# Mutating a minibinder against a UspA domain-containing protein

The target was a UspA domain-containing protein: MGQVSRATGRKDDAEVIAVVGHPDLSGSTLELVEEELRSRLASFAKAGKAGLVRAGKGVPVAFGRAARKAGLALVTVLPSHHSVPAHLPEPDRKAAGELLLLSEQVRLMEYDLDDRGACVATDESLLRSCEHVLVVWDGSPSNGRDATAHLVAYARSHGIDVEVLWPSGAVRHRSLPA

Starting binder: MSEELKKIIAKIIKAFLENFGFEVIEIKEKVNDDDDDDDDDYIYPIEDEDLVLEIYVKNEDGDLYPLKMFGRRIK

Computed backbone of the complex, before any changes:
Amino acid sequence: MGQVSRATGRKDDAEVIAVVGHPDLSGSTLELVEEELRSRLASFAKAGKAGLVRAGKGVPVAFGRAARKAGLALVTVLPSHHSVPAHLPEPDRKAAGELLLLSEQVRLMEYDLDDRGACVATDESLLRSCEHVLVVWDGSPSNGRDATAHLVAYARSHGIDVEVLWPSGAVRHRSLPA
Amino acid sequence: MSEELKKIIAKIIKAFLENFGFEVIEIKEKVNDDDDDDDDDYIYPIEDEDLVLEIYVKNEDGDLYPLKMFGRRIK
Repeated sequence: MGQVSRATGRKDDAEVIAVVGHPDLSGSTLELVEEELRSRLASFAKAGKAGLVRAGKGVPVAFGRAARKAGLALVTVLPSHHSVPAHLPEPDRKAAGELLLLSEQVRLMEYDLDDRGACVATDESLLRSCEHVLVVWDGSPSNGRDATAHLVAYARSHGIDVEVLWPSGAVRHRSLPA
Repeated sequence: MSEELKKIIAKIIKAFLENFGFEVIEIKEKVNDDDDDDDDDYIYPIEDEDLVLEIYVKNEDGDLYPLKMFGRRIK
């Protein structure tokens, strides 16, 4: 008996796959991540699902590129202030520009990009819209610049299916300040 | 939301997209005057209070394509 979250109408067609992950991966690791994502996303695309990503450099861009190659429709979330896009610092602007080109839809959400708590809360909100999240994560704990482990725990505690990706040969590479 | 405020928002969004090199041809507001009958056109759920814009841009090859942008109104 199909009782649960599918009691009212659209089933599976509304399912969105989120991505989160480590913020400071090397370019070589990001290439590995993109390829593994492309391979993983093919079945989700075939099932008619779409991708959801909060704009940012690194994993979000790798996800967007992989989604395009796999045929997965993409929704990108941008920070907004009073219903208009918020100012983005230069590295985030470049990433946002690429993601805009890769996206079919853009969702503006009210949060302060400079407030880490607001960014984490936004990621938590996106996860609650999804049944499944792909997490680019080496298993390490969260810190002041990396909430990945926290978001994994959050997703699991809310019954969201967590799939961890860490390609063979991937390394955590300390990103230097720009 | 007043029509004047919506026009101001659309101009800001146009300028925002132009900073990324998009050539913005037209911005239309999608009017949400009924309850949604079918949201096949929207991947992420739209709420009644969202302002929904369909934005027609040209890529570098000159092809026209739509980009949908929507977000929760604050006031």

Every structure and binding verdict here came from a computed prediction of the interface, not from measurement.

## The helix and loops

The first variant combined p.Ile9Arg, at a helix position lying against target Val84, with p.Asp39Ser, at a loop position without lasting contact. With these applied, predicted binding stayed about the same, so the starting binder remained the parent, meaning the best design so far. Arg9 touched target Ser83 and Val84, its long aliphatic stem perhaps substituting for isoleucine.

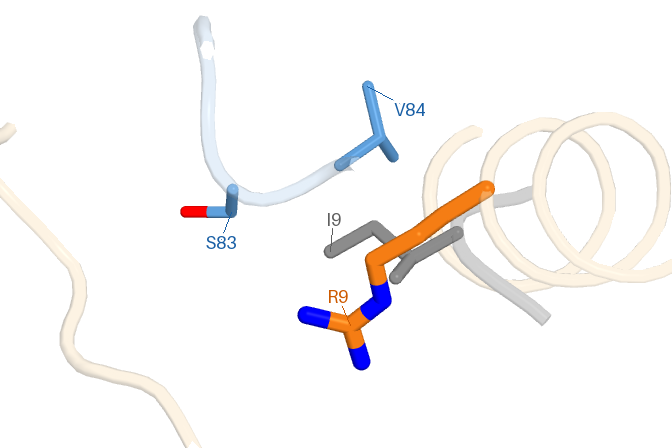
p.Ile9Arg, with the old side chain gray, the new one orange, and target Ser83 and Val84 blue. Each close-up shows one of several predicted models, with close polar atoms joined by dashes; some don't hold up in repeat predictions, and the text doesn't count them.

Next, p.Phe22Trp and p.Ile74Pro changed loop residues that touched target Leu100 and Leu101, and His82, respectively. In their presence, modelled binding appeared enhanced, and this variant became the parent. Trp22 kept both leucines, while Pro74 met target Ser83. The larger ring may have covered the leucines better, or proline may have stiffened the tail.

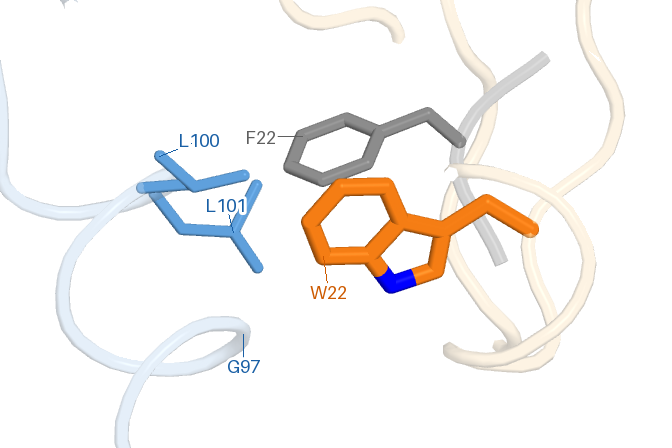
p.Phe22Trp beside target Gly97, Leu100 and Leu101.

p.Tyr42Ser and p.Tyr44Gln removed two loop aromatics. Tyr42 had rested on target Gln105, while Tyr44 lay against target Leu52 and Arg107 and hydrogen-bonded to Gln105 and Ser129. After these mutations, predicted affinity was far lower. The binder shifted and neither replacement held a contact, suggesting that smaller polar groups could not replace the rings' packing.

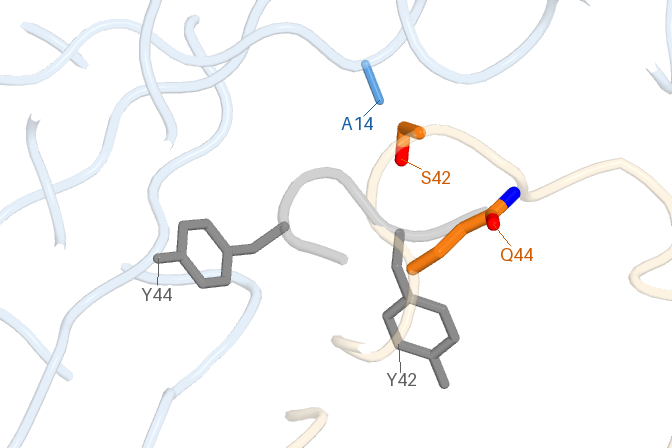
p.Tyr44Gln and p.Tyr42Ser near target Ala14, with the parent overlaid on the new pose.

In the helix, p.Leu17Phe enlarged a residue grazing target Leu100, and p.Phe20Ala trimmed one covering target Arg93, Ala96 and Gly97. Introduced together, they probably impaired predicted binding. Phe17 reached target Leu100 and Leu101, but Ala20 kept only Gly97, so the added ring may not have compensated for the lost one.

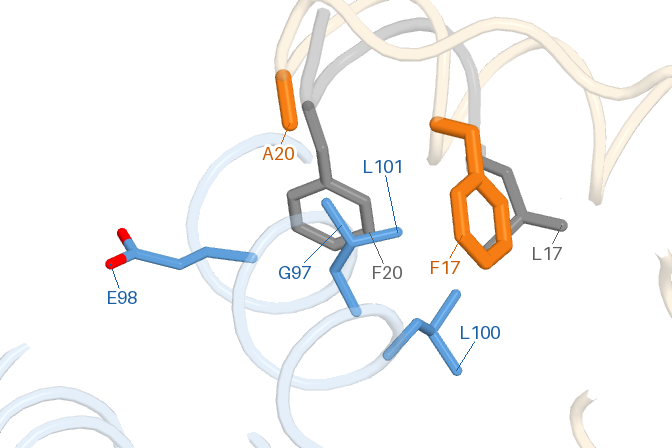
p.Phe20Ala and p.Leu17Phe by target Gly97, Leu100 and Leu101, parent overlaid.

## The loop and strand around target Gln105

p.Phe20Leu, p.Asp40Glu, p.Ile43Thr and p.Phe70Ile came together. Phe20 occupied the patch just described, Asp40 grazed target Arg10, Ile43 touched target Ala50, Val75, Glu104 and Gln105, and strand residue Phe70 lay along target Gln105 to Arg107. With these applied, binding was expected to weaken. The pose moved, Thr43 retained only Val75, and Leu20 and Ile70 lost Ala96 and Val106, respectively. Reduced hydrophobic coverage was a likely cause.

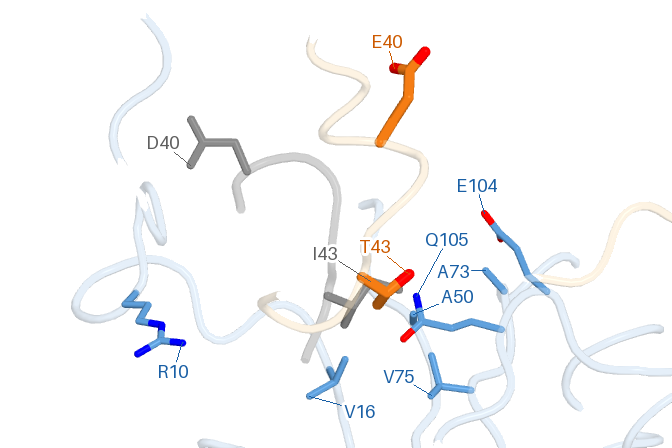
p.Ile43Thr and p.Asp40Glu with target Arg10, Ala50, Val75 and Gln105.

p.Asp40Thr and p.Ile43Leu revisited the loop residues facing target Arg10 and the Ala50/Val75 patch. In their presence, modelled binding appeared stronger, and both were carried forward. Thr40 made no lasting contact, while Leu43 kept isoleucine's partners and added target Ala73. Leucine's shape may have suited this nonpolar patch better, although its effect was not isolated.

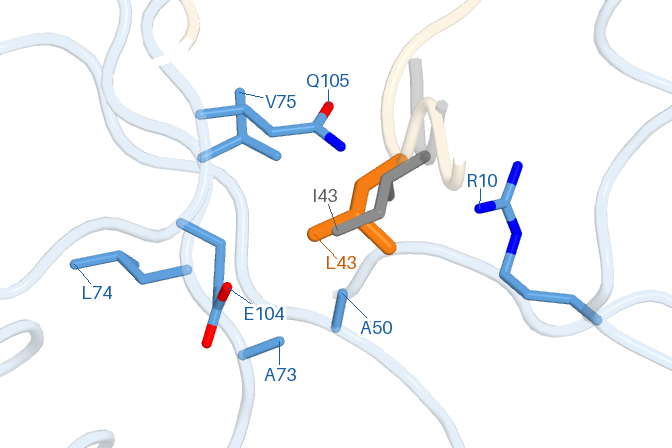
p.Ile43Leu among target Ala50, Ala73, Val75 and Gln105.

p.Leu43Lys put a charge at that patch, and p.Tyr44Leu replaced the ring now touching target Leu52, Arg107, Leu126 and Ser129. Afterwards, predicted affinity was lower. In a shifted pose, Lys43 left the patch and binder Tyr42 moved in, while Leu44 lost Leu126 and Ser129. The rearrangement apparently fell short of replacing the original packing.

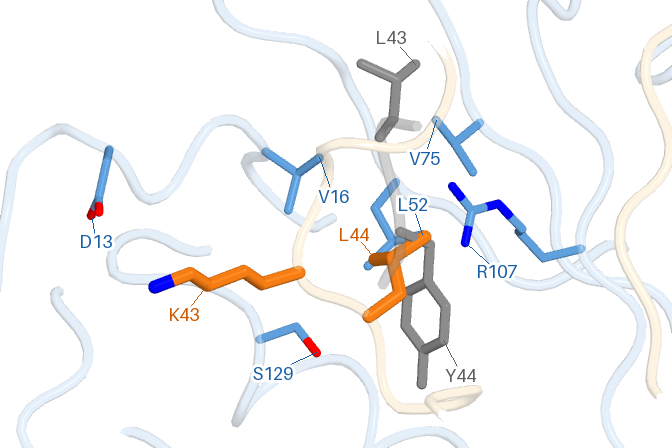
p.Tyr44Leu and p.Leu43Lys near target Leu52, Val75, Arg107 and Ser129, parent overlaid.

p.Tyr42Ser and p.Phe70Leu replaced a ring skimming target Arg10 and Gln105 and another lying along target Gln105 to Arg107. Introduced into the parent, they impaired computed binding. Leu70 preserved the backbone hydrogen bonds to target Val106 and Leu108 but lost packing against Val106, and Ser42 held no contact. Either missing ring could have mattered.

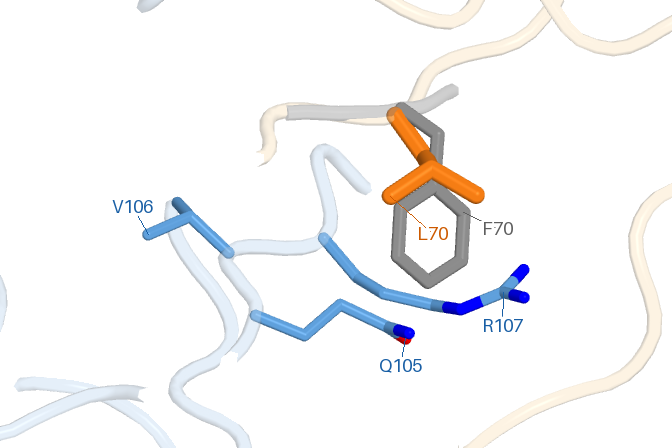
p.Phe70Leu alongside target Gln105, Val106 and Arg107.

## The helix face and the paired strand

The next variant carried p.Phe16Leu, p.Tyr42Phe, p.Tyr65Arg and p.Phe70Tyr. On the target, Phe16 had touched Leu78, Pro85 and Leu88, Tyr65 had touched Leu101, and Tyr42 and Phe70 both bordered Gln105. With these applied, binding was predicted to strengthen, making this the parent.

Arg65 hydrogen-bonded to the backbone of target Leu101, and Tyr70 to target Gln105, both without sacrificing packing. Leu16 lost contact, but the pose shifted, bringing binder Ile8 and Lys11 onto target Val84. The new hydrogen bonds plausibly helped, though no mutation could be credited alone.

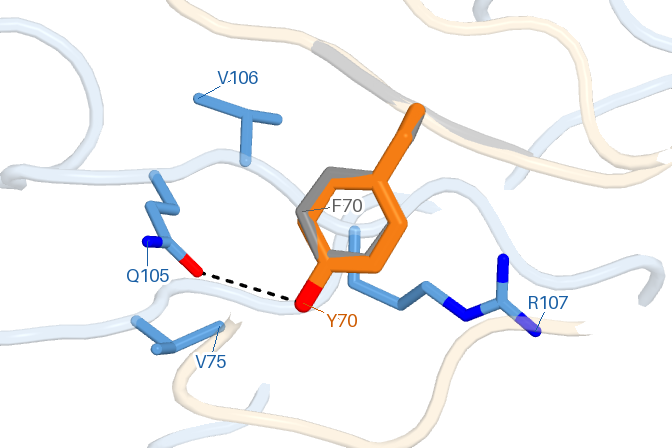
p.Phe70Tyr with target Val75, Gln105, Val106 and Arg107.

p.Asn19Leu, p.Trp22Phe, p.Leu43Phe and p.Met69Ile followed. Asn19 had hydrogen-bonded to the target backbone at Ala86 and Leu88, Trp22 and Leu43 occupied their nonpolar patches, and Met69 touched target Pro85, Val106 and Leu108. In this variant, modelled binding appeared greatly diminished. The binder moved, Phe22 kept only target Leu101, Phe43 lost its backbone bond to target Gln105, and Ile69 lost Pro85. Leu19 could not make asparagine's side-chain bonds, which probably added to the cost.

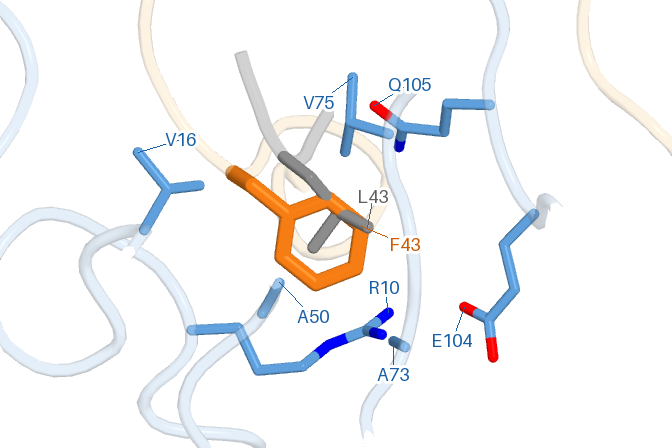
p.Leu43Phe among target Val16, Ala50, Ala73 and Val75.

p.Lys11Tyr and p.Ile12Asp altered the helix face over target Val84 and Pro85, accompanied by p.Asp39Gln at a noncontacting position and p.Pro74Ser beside target Ser83. After these mutations, predicted affinity was much lower. In the altered pose, Tyr11 was disengaged and Asp12 kept only Pro85, although Ser74 hydrogen-bonded to Ser83. Placing a carboxylate against a nonpolar surface was a likely penalty.

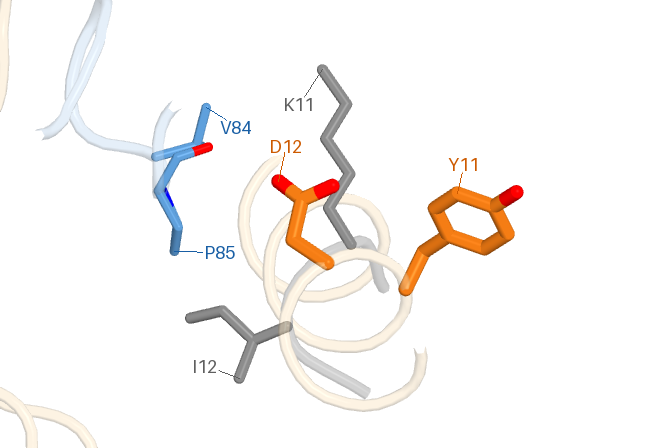
p.Ile12Asp and p.Lys11Tyr by target Val84 and Pro85, parent overlaid.

p.Asn19Met, p.Arg65Ala and p.Tyr70Trp replaced side chains hydrogen-bonded to target Ala86/Leu88, Leu101 and Gln105, respectively, while p.Gly71Glu enlarged a residue skimming target Arg107 and Leu108. Together they severely impaired computed binding. The binder shifted, Ala65 and Glu71 held no contacts, and Trp70 lost the strand pairing. Crowding at the strand, lost polar bonds, or both could have been responsible.

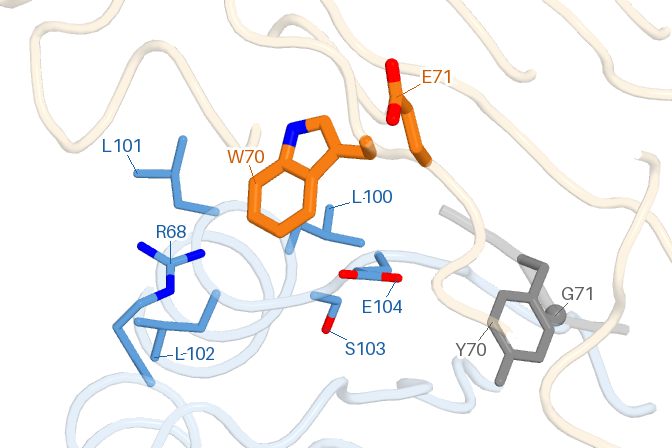
p.Tyr70Trp and p.Gly71Glu near target Arg68 and Leu100 to Glu104, parent overlaid.

## The strand edge and the loop near target Arg107

p.Glu49Val changed a loop residue without a steady partner, and p.Lys68Tyr one whose backbone paired with target Val106. With both applied, binding was expected to weaken sharply. Neither new residue engaged the target in the resulting pose. Since tyrosine can make the same backbone bond, the contacts left the cause unclear.

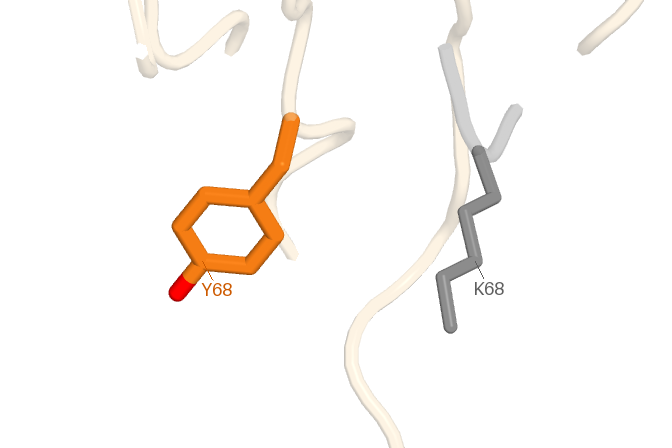
p.Lys68Tyr with the parent overlaid and no target residue close enough to draw.

p.Lys68Tyr was then paired with p.Tyr44Leu, which removed the ring spanning target Leu52, Arg107, Leu126 and Ser129. In their presence, modelled binding appeared diminished. The pose changed, but Tyr68 made backbone bonds to target Glu104 and Val106, so tyrosine did not necessarily prevent pairing. Leu44 gained target Val75 but missed Leu126 and Ser129, possibly contributing to the decline.

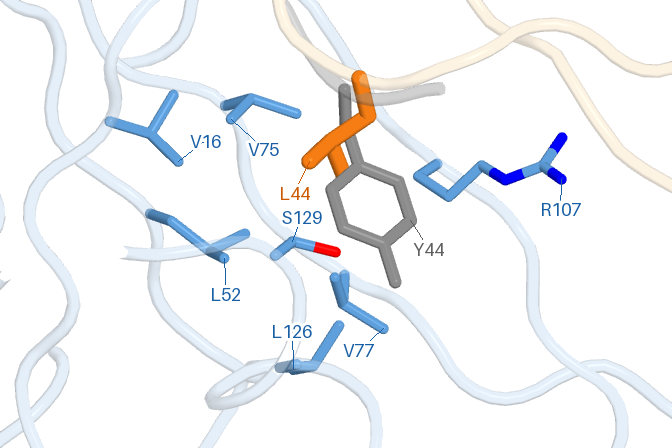
p.Tyr44Leu with target Leu52, Val75, Arg107, Leu126 and Ser129.

The same ring removal, p.Tyr44Leu, next accompanied p.Gly71Ala, at the glycine grazing target Arg107 and Leu108. Afterwards, predicted affinity was far lower. The binder repositioned, leaving both new residues without steady contact. Leu44 had stayed engaged in other variants, hinting that position 71 had little room even for a methyl group.

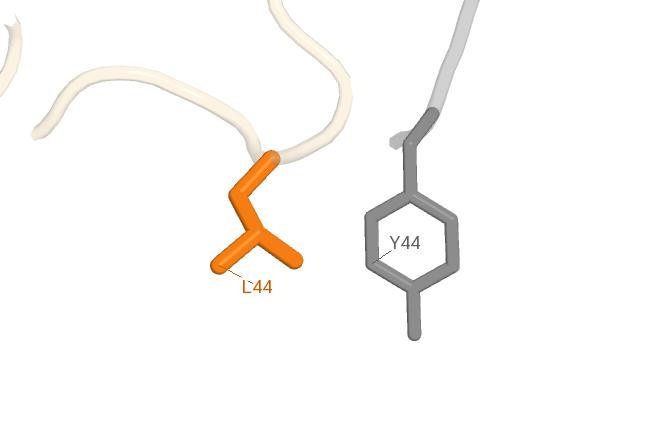
p.Tyr44Leu with the parent overlaid and no target residue within drawing range.

p.Glu49Val, at the noncontacting loop position, returned with p.Arg73Lys, at a residue brushing target Ser83. Introduced together, they strongly impaired predicted binding. In a shifted pose, Val49 lay against target Arg107, binder Asp50 lost its salt bridge to that arginine, and Lys73 was disengaged. Glu49 may have supported the loop's position or charge, but the contacts hardly explained so large a drop.

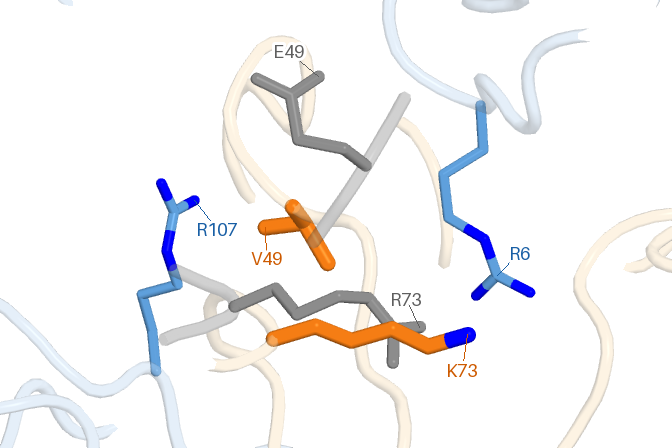
p.Glu49Val and p.Arg73Lys with target Arg6 and Arg107, parent overlaid.

p.Leu43Lys and p.Tyr44Leu were repeated on the current parent, where the old residues covered the target's Ala50/Val75 and Leu52/Leu126 patches. With these applied, binding was predicted to persist about unchanged, and the parent was kept. Lys43 again left its patch, while binder Phe42 met target Val16 and Val75, and binder Pro45 met target Ser125. This repacking may have compensated better than it did in the earlier background.

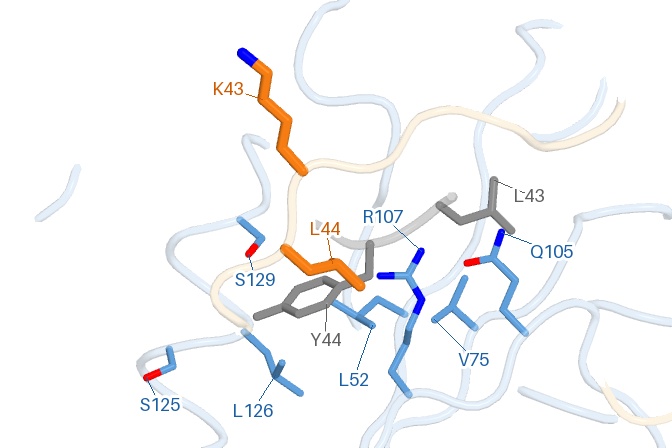
p.Tyr44Leu and p.Leu43Lys near target Leu52, Arg107, Ser125 and Ser129.

p.Ile8Leu, p.Asn59Thr, p.Leu67Met and p.Tyr70Val changed residues beside target Val84, Leu101, Leu100 and Gln105 to Arg107, respectively. In their presence, modelled binding appeared essentially unaffected, and the parent stayed. Val70 kept the backbone pairing but lost the Gln105 hydrogen bond, and Leu8 moved to target Ser83. Added packing, of Thr59 on target Leu101 and Met67 on target Val106, may have offset the loss.

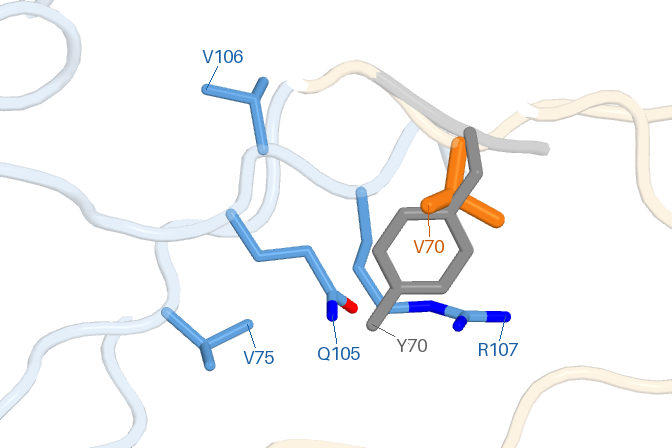
p.Tyr70Val beside target Val75, Gln105, Val106 and Arg107.

## What this target wants from a binder

Best design overall: MSEELKKIIAKIIKALLENFGWEVIEIKEKVNDDDDDDDTDFLYPIEDEDLVLEIYVKNEDGDLRPLKMYGRRPK

It carried p.Phe16Leu, p.Phe22Trp, p.Asp40Thr, p.Tyr42Phe, p.Ile43Leu, p.Tyr65Arg, p.Phe70Tyr and p.Ile74Pro. It was predicted to bind far better than the start, with a confidently modelled interface.

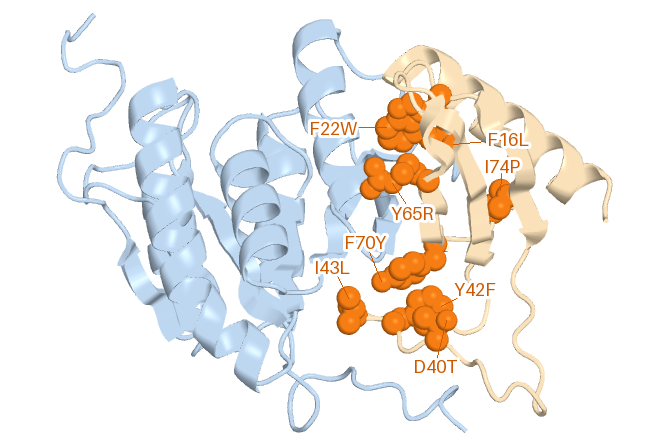
The final complex, with the target pale blue, the binder pale orange and mutated side chains as orange spheres.

The predictions favored backbone pairing of binder positions 68 and 70 with target Val106 and Leu108, surrounded by hydrophobic packing. That meant aromatics at 20 and 22 against the target helix from Arg93 to Leu101, leucine at 43 on target Ala50, Ala73 and Val75, tyrosine at 44 reaching target Leu52 and Leu126, and nonpolar Ile12 and Met69 by target Pro85. They also favored designs with hydrogen-bonding side chains at 19, 65 and 70 and acidic residues at 49 and 50, the latter pairing with target Arg107.

Because mutations always came in groups, the warnings are inferences. The predictions disfavored variants that enlarged Gly71, put an acid at 12 or valine at 49, or shrank the main hydrophobic side chains without compensating packing nearby.